# An antibody Fv against a bacterial DUF4911 domain-containing protein

The target, a bacterial DUF4911 domain-containing protein: MRLAFYTMQCEKLTLKIERREISYVRNTLESYDGMALVHTIDSATALIQVYVAPGCRDMVYSILESLRREGVSIFLTAEAKN

The starting Fv, numbered sequentially along each chain (H: heavy, L: light; target residues carry no prefix): VH: EVKLHQSGAELVNPGASVKISCKAPGYDISFDSMEWVKQRPGHGLEWIGEIIVWKRKTNYNEKFKDKATFTADTSSNTAYMQLSSLTSDDSAVYYCAKIEVGYWGQGTTVTVSS VL: DIELTQSPSSMYASLGERVTITCKASQDISKHLNWFQQKPGKSPKTLIYHTTRLQDGVPSRFSGSGSGQDYSLIISSLEFEDMGIYYCLQYDSPPYTFGGGTKLELK

Here is the predicted structure of the unmutated complex.
Amino acid sequence: MRLAFYTMQCEKLTLKIERREISYVRNTLESYDGMALVHTIDSATALIQVYVAPGCRDMVYSILESLRREGVSIFLTAEAKN
Amino acid sequence: EVKLHQSGAELVNPGASVKISCKAPGYDISFDSMEWVKQRPGHGLEWIGEIIVWKRKTNYNEKFKDKATFTADTSSNTAYMQLSSLTSDDSAVYYCAKIEVGYWGQGTTVTVSS
Amino acid sequence: DIELTQSPSSMYASLGERVTITCKASQDISKHLNWFQQKPGKSPKTLIYHTTRLQDGVPSRFSGSGSGQDYSLIISSLEFEDMGIYYCLQYDSPPYTFGGGTKLELK
């Protein structure tokens, strides 16, 4: 499953979030079967990558917005998106 | 560091239009939204509305639906608000903001002359 | 529209004093409430977001509490730099609305 995500034509999002929220954000996004895979780039700077399956963009963005409304500080970095 | 940087002050004639920019270095607005707020002395703060860039959708406060137009340019990472048919009531400080997480631009003063 | 009523509208306080400012919403806003400070000629500076979360760079003497319709901002020990106008803001439902402000002045 995880290797298949890395070989797919997935959209990649790079997020800056608070370190204490990384597990919560990962678990929330990965709880949806086949929607997204989360990879931690750097836990010290709280950077994660989210690999979004084709067709799942709007669902991922809706979940991120819902998390923001509940006080999770989430920002996309200025890194190039794929 | 996330910062919202707005265009400079505007002195404009009644009946003209003005376009205020809000740059957001440090994050990508194509996956996010931007909100706009008006502040005048004696009238407090008023939410003008929002652009939800990832949905390609705008929501306007009813008071401003015929006054303000929101756009975004994802290639320059910039949100815009255009104010049309300016009158003295439009003289104010305008802010872009990301309200849910508490970030504000520095403000743009618009002054509509006599 | 959701109405936010701040109390008091203005107050005087001494250095080191505990200050409490309240914000009452006309309906349940589910903790979707921020507090910000504004000094004359300056842009808003967020202190607290989502009722209790301290914004980066804000001193720990600031705290927030509340639920439902009733919310409070607390300054545990007033400092000279805390003078200014304090606002609450709800983001539970559009149009988002603001309290009328509380002017905090030093005795």

All structures and binding outcomes here are computed predictions, and none has been measured in an assay.

## CDR-H1 and CDR-L2

Trial 1 combines H:Y27T and H:F31Q in CDR-H1 with L:H50N in CDR-L2. This binder is predicted to engage the target less tightly than the baseline, which is still the starting design. Originally H:Tyr27 rests on Phe75, H:Phe31 covers Leu13, Tyr61 and Leu76, and L:His50 lies against Glu70 and Gly71 while hydrogen bonding to the Arg69 backbone. The variant cannot be placed reliably. Trading three rings for small or polar groups plausibly costs packing, but their separate effects are unknown.

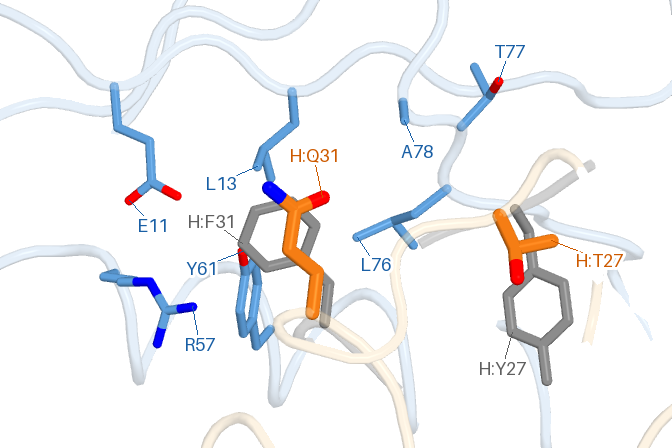
H:F31Q and H:Y27T near Leu13, Tyr61, Leu76 and Thr77, with old side chains gray, new ones orange and target residues blue. In every panel, a dashed line is a polar contact in that particular model; the discussion ignores those that don't recur across predictions.

## The helix from Glu65 to Glu70 and its neighbors

Trial 2 makes H:E100Y in CDR-H3, and predicted binding rises. The glutamate sits close to Glu65, a like charge, whereas tyrosine lies against Glu65, Arg68 and Arg69. H:Phe31 also gains Leu64 and Arg68, and H:Gly26 forms a backbone hydrogen bond with Ala78. The benefit probably combines relief of repulsion with a broad ring that suits long arginine side chains. This becomes the baseline.

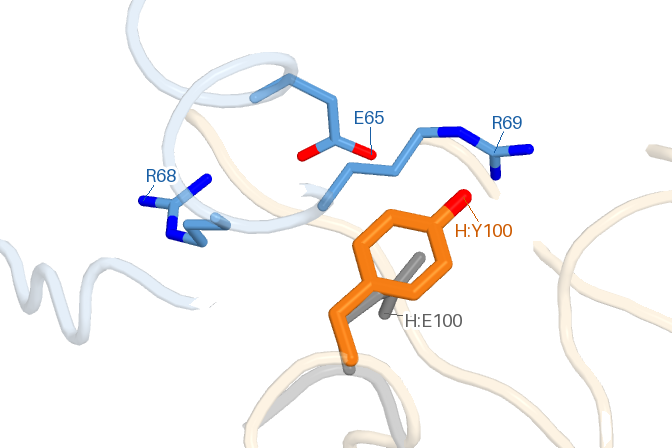
H:E100Y beside Glu65, Arg68 and Arg69.

Trial 3 makes L:H32W in CDR-L1, which greatly weakens the modelled association. Histidine touches Arg69 and hydrogen bonds to Glu70; with tryptophan, no dependable complex emerges. The double ring may be too bulky here, though there are no new contacts to confirm that. The baseline stays.

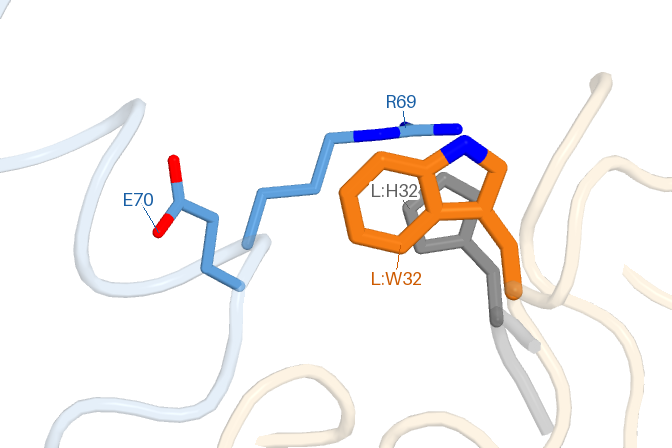
L:H32W beside Arg69 and Glu70.

Trial 4 combines H:Y103L in CDR-H3, L:R53Q in CDR-L2 and L:D92E in CDR-L3. What they produce is essentially unaltered predicted binding. Leucine keeps the tyrosine's contact with Phe75, and glutamate keeps the aspartate's salt bridge and backbone hydrogen bond to Arg69. Glutamine gives up the arginine's Glu21 salt bridge and its hold on Gly71, only grazing Arg20 and Gly71. Those interactions may be dispensable, or offset by H:Tyr27 newly reaching Thr77. None of the three is kept.

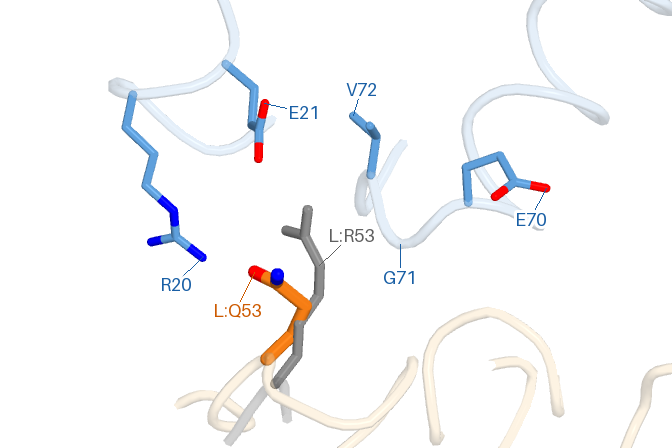
L:R53Q near Arg20, Glu21, Glu70 and Gly71.

Trial 5 gives the binder L:H50Y, and it will likely bind no differently. Tyrosine covers Glu70 and Gly71 as histidine does and adds Arg69, but drops the hydrogen bond to Glu70. Nearby, L:His32 loses its contacts with Arg69 and Glu70, while L:Arg53 gains a bond to the Glu70 backbone. The exchange appears even, and histidine stays.

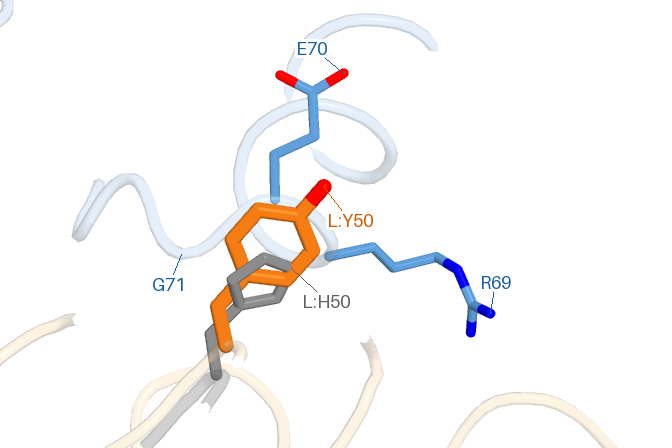
L:H50Y beside Arg69, Glu70 and Gly71.

## The Leu76 strand and CDR-L1

Trial 6 combines H:D28H in CDR-H1 with L:S30G and L:L33F in CDR-L1. Per the model, the set probably boosts affinity. Histidine preserves the aspartate's packing and backbone hydrogen bond with Leu76 but loses a salt bridge to Lys81. Neither light-chain position touches the target steadily, before or after. Elsewhere, H:Trp54 gains a hydrogen bond to Glu65, which is no longer close to the acidic H:Asp32 or covered by H:Tyr100. Easing that repulsion may help, but the substituted residues' own contacts do not explain the gain. All three enter the baseline, with no way to divide the credit.

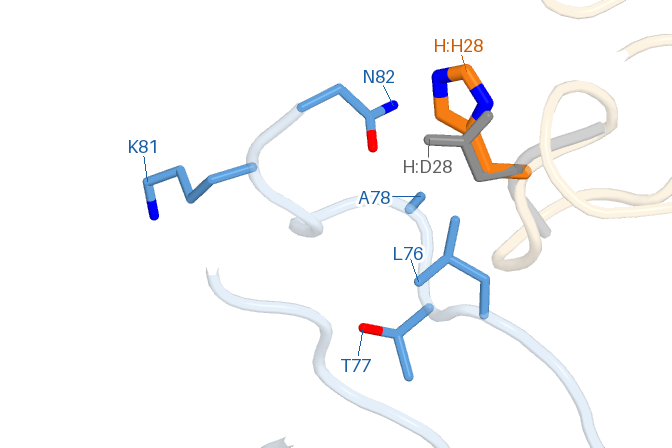
H:D28H beside Leu76, Thr77, Ala78 and Lys81.

## The Gly71 loop and the adjoining helix

Trial 7 makes L:R53K. The binder is expected to engage the target about as tightly as the baseline does. Lysine reproduces the Glu21 salt bridge and both the packing and hydrogen bond at Gly71, without arginine's proximity to the like-charged Arg20. Either basic residue seems to serve, and arginine is retained.

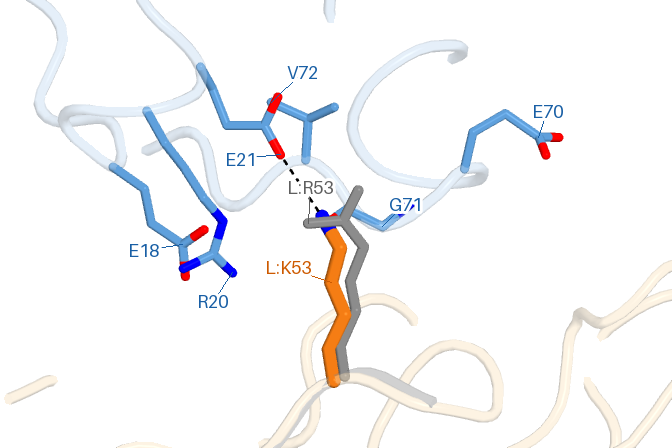
L:R53K near Arg20, Glu21 and Gly71.

Trial 8 makes H:Y100S, and predicted binding drops. In this baseline, tyrosine lies along Arg68 and Arg69 and hydrogen bonds to Arg69, while serine only brushes Arg68. L:Tyr91 also loses its bond to the Arg69 backbone. Serine is uncharged too, so the result suggests that tyrosine contributes surface beyond simply replacing an acid. Tyrosine stays.

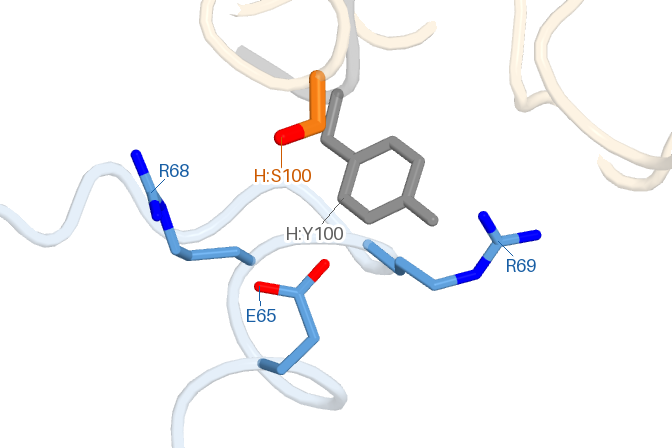
H:Y100S beside Glu65, Arg68 and Arg69.

Trial 9 makes L:H50S, which weakens the computed association relative to the baseline. Serine keeps the hydrogen bond to the Glu70 backbone but loses the bond to its side chain and the packing on Glu70 and Gly71. L:Tyr91 again loses its bond to the Arg69 backbone. Since tyrosine is tolerated here, a ring covering this exposed stretch probably matters more than any particular hydrogen bond. Histidine stays.

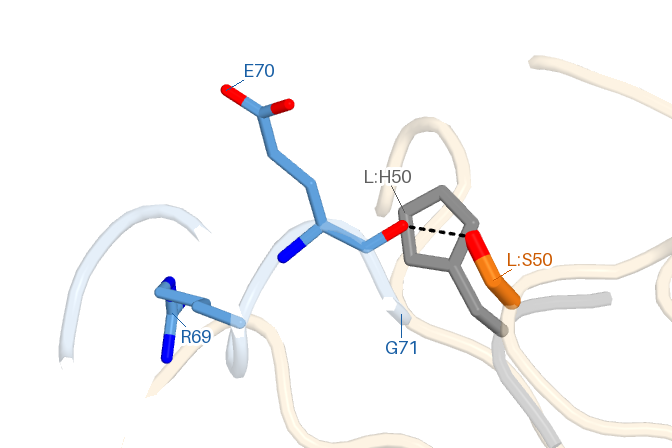
L:H50S beside Arg69, Glu70 and Gly71.

Trial 10 makes H:S33R in CDR-H1, and what it produces is tighter predicted binding. Serine has no consistent target contact, while arginine reaches Glu65, lies against it and forms a salt bridge. H:Trp54 trades its hydrogen bond to Glu65 for packing and leaves Asp58, and H:Ser30 gains a bond to Glu79. A long positive side chain seems well matched to this acidic spot on the helix. This becomes the baseline.

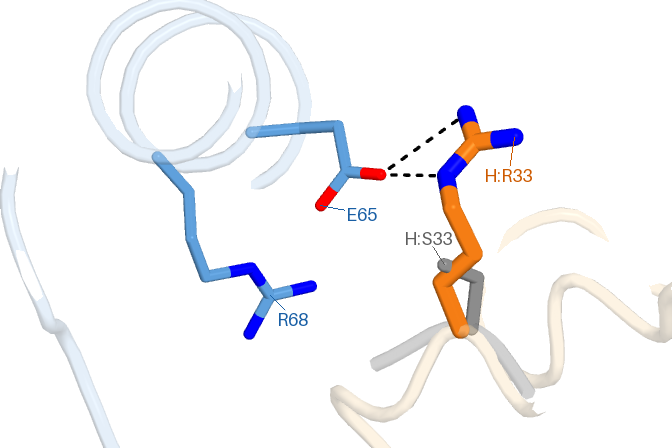
H:S33R beside Glu65 and Arg68.

## CDR-L3, CDR-H1 and CDR-L1

Trial 11 combines the reversion H:H28D with L:Y91L and L:D92N in CDR-L3. Given these, the binder will likely bind far worse. H:Asp28 keeps the same Leu76 contacts as histidine. Both CDR-L3 positions still bond to Arg69 through their backbones, but leucine lacks the tyrosine's packing and its bond to the Arg69 backbone, and asparagine lacks the salt bridge. A loosened grip on Arg69 is a plausible cause, although the reversion may contribute. The set is dropped.

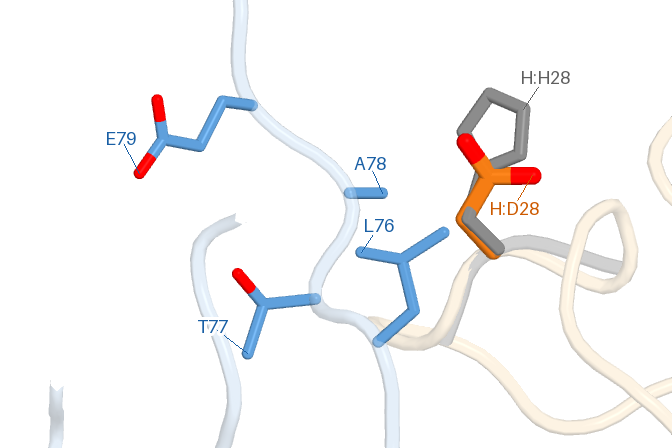
H:H28D beside Leu76, Thr77, Ala78 and Glu79.

Trial 12 makes L:H32Y, which per the model probably leaves affinity about unchanged. Like histidine, tyrosine lies against Arg69 and Glu70 and hydrogen bonds to Glu70, though it lacks the bond to Arg69. Set beside the tryptophan result on an earlier baseline, this suggests room for a single polar ring. Histidine stays.

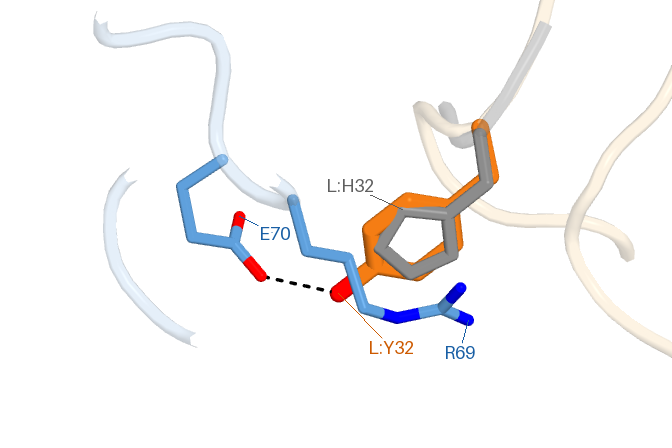
L:H32Y beside Arg69 and Glu70.

## CDR-H3 and the surrounding contacts

Trial 13 makes H:Y100P. This binder is predicted to engage the target less tightly than the baseline. Tyrosine now spans Glu65, Arg68 and Arg69, whereas proline reaches only the arginines. H:Val101 also loses Arg68, and L:Tyr49 its hydrogen bond to Ser73. Proline offers less surface and may also constrain the loop. It is not kept.

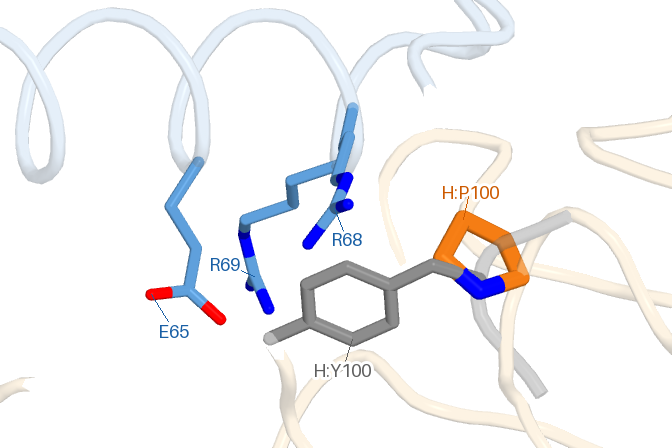
H:Y100P beside Glu65, Arg68 and Arg69.

Trial 14 combines H:Y27S, H:Y100L and L:H50Y, and modelled binding drops. H:Tyr27 rests on Phe75 and Thr77, but serine merely skims Phe75 and Leu76, and H:Val2 loses Phe75 as well. H:Leu100 touches the same residues as tyrosine, while L:Tyr50 again trades hydrogen bonds to Glu70 for contact with Arg69. Because L:H50Y alone is neutral on an earlier baseline, suspicion falls on the heavy-chain pair, particularly the uncovering of Phe75, though neither is isolated. The baseline stays.

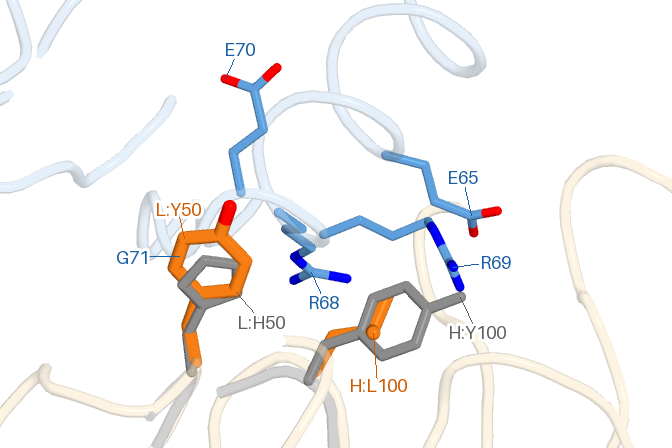
L:H50Y and H:Y100L along Glu65, Arg68, Arg69, Glu70 and Gly71.

Trial 15 repeats H:Y100S, now with H:Arg33 present, and it weakens the predicted association. Serine loses Glu65 and makes only marginal contact with Arg68 and Arg69, while L:His32 stops packing against Glu70. The salt bridge from H:Arg33 apparently cannot make the ring redundant. Tyrosine stays.

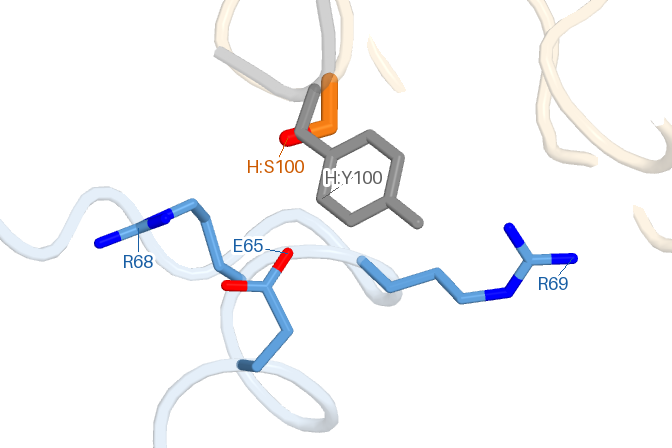
H:Y100S next to Glu65, Arg68 and Arg69.

## The interface as a whole

The best design is the baseline from trial 10, carrying H:D28H, H:S33R, H:E100Y, L:S30G and L:L33F. It is predicted to bind far better than the start, with a confidently modelled interface.

Its sequence: VH: EVKLHQSGAELVNPGASVKISCKAPGYHISFDRMEWVKQRPGHGLEWIGEIIVWKRKTNYNEKFKDKATFTADTSSNTAYMQLSSLTSDDSAVYYCAKIYVGYWGQGTTVTVSS VL: DIELTQSPSSMYASLGERVTITCKASQDIGKHFNWFQQKPGKSPKTLIYHTTRLQDGVPSRFSGSGSGQDYSLIISSLEFEDMGIYYCLQYDSPPYTFGGGTKLELK

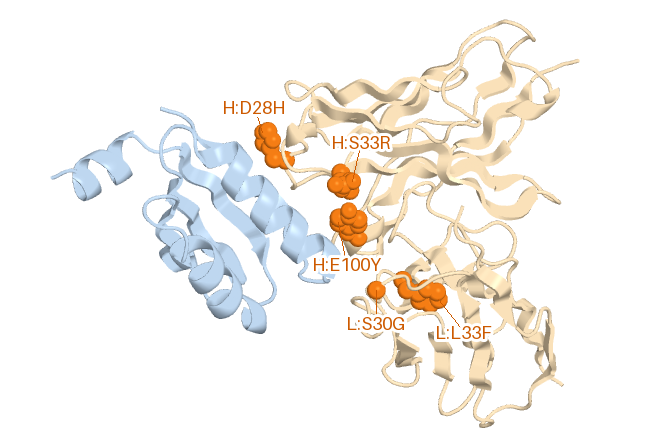
The whole final complex, with the target pale blue, the binder pale orange and side chains that differ from the start as orange spheres.

On the target's helix, the predictions favor a broad, uncharged ring at H:100 across Glu65, Arg68 and Arg69, with arginine at H:33 pairing with Glu65. Glutamate, serine and proline at H:100 all fare worse than tyrosine. They also favor keeping the ring at L:91 and the acid at L:92 around Arg69, although these are only removed together.

At Glu70 and Gly71, the model accepts histidine or tyrosine at L:32 and L:50, and disfavors tryptophan at L:32 and serine at L:50. L:53 appears more forgiving, taking lysine or, in combination, glutamine.

The hydrophobic patch of Tyr61, Leu64, Phe75 and Leu76 is covered by H:Tyr27, H:Phe31, H:Trp54, H:Val101 and H:Tyr103, beside a backbone bond from H:28 to Leu76. On evidence from combined substitutions, the predictions favor keeping large nonpolar side chains here and avoiding small or polar replacements at H:27 and H:31.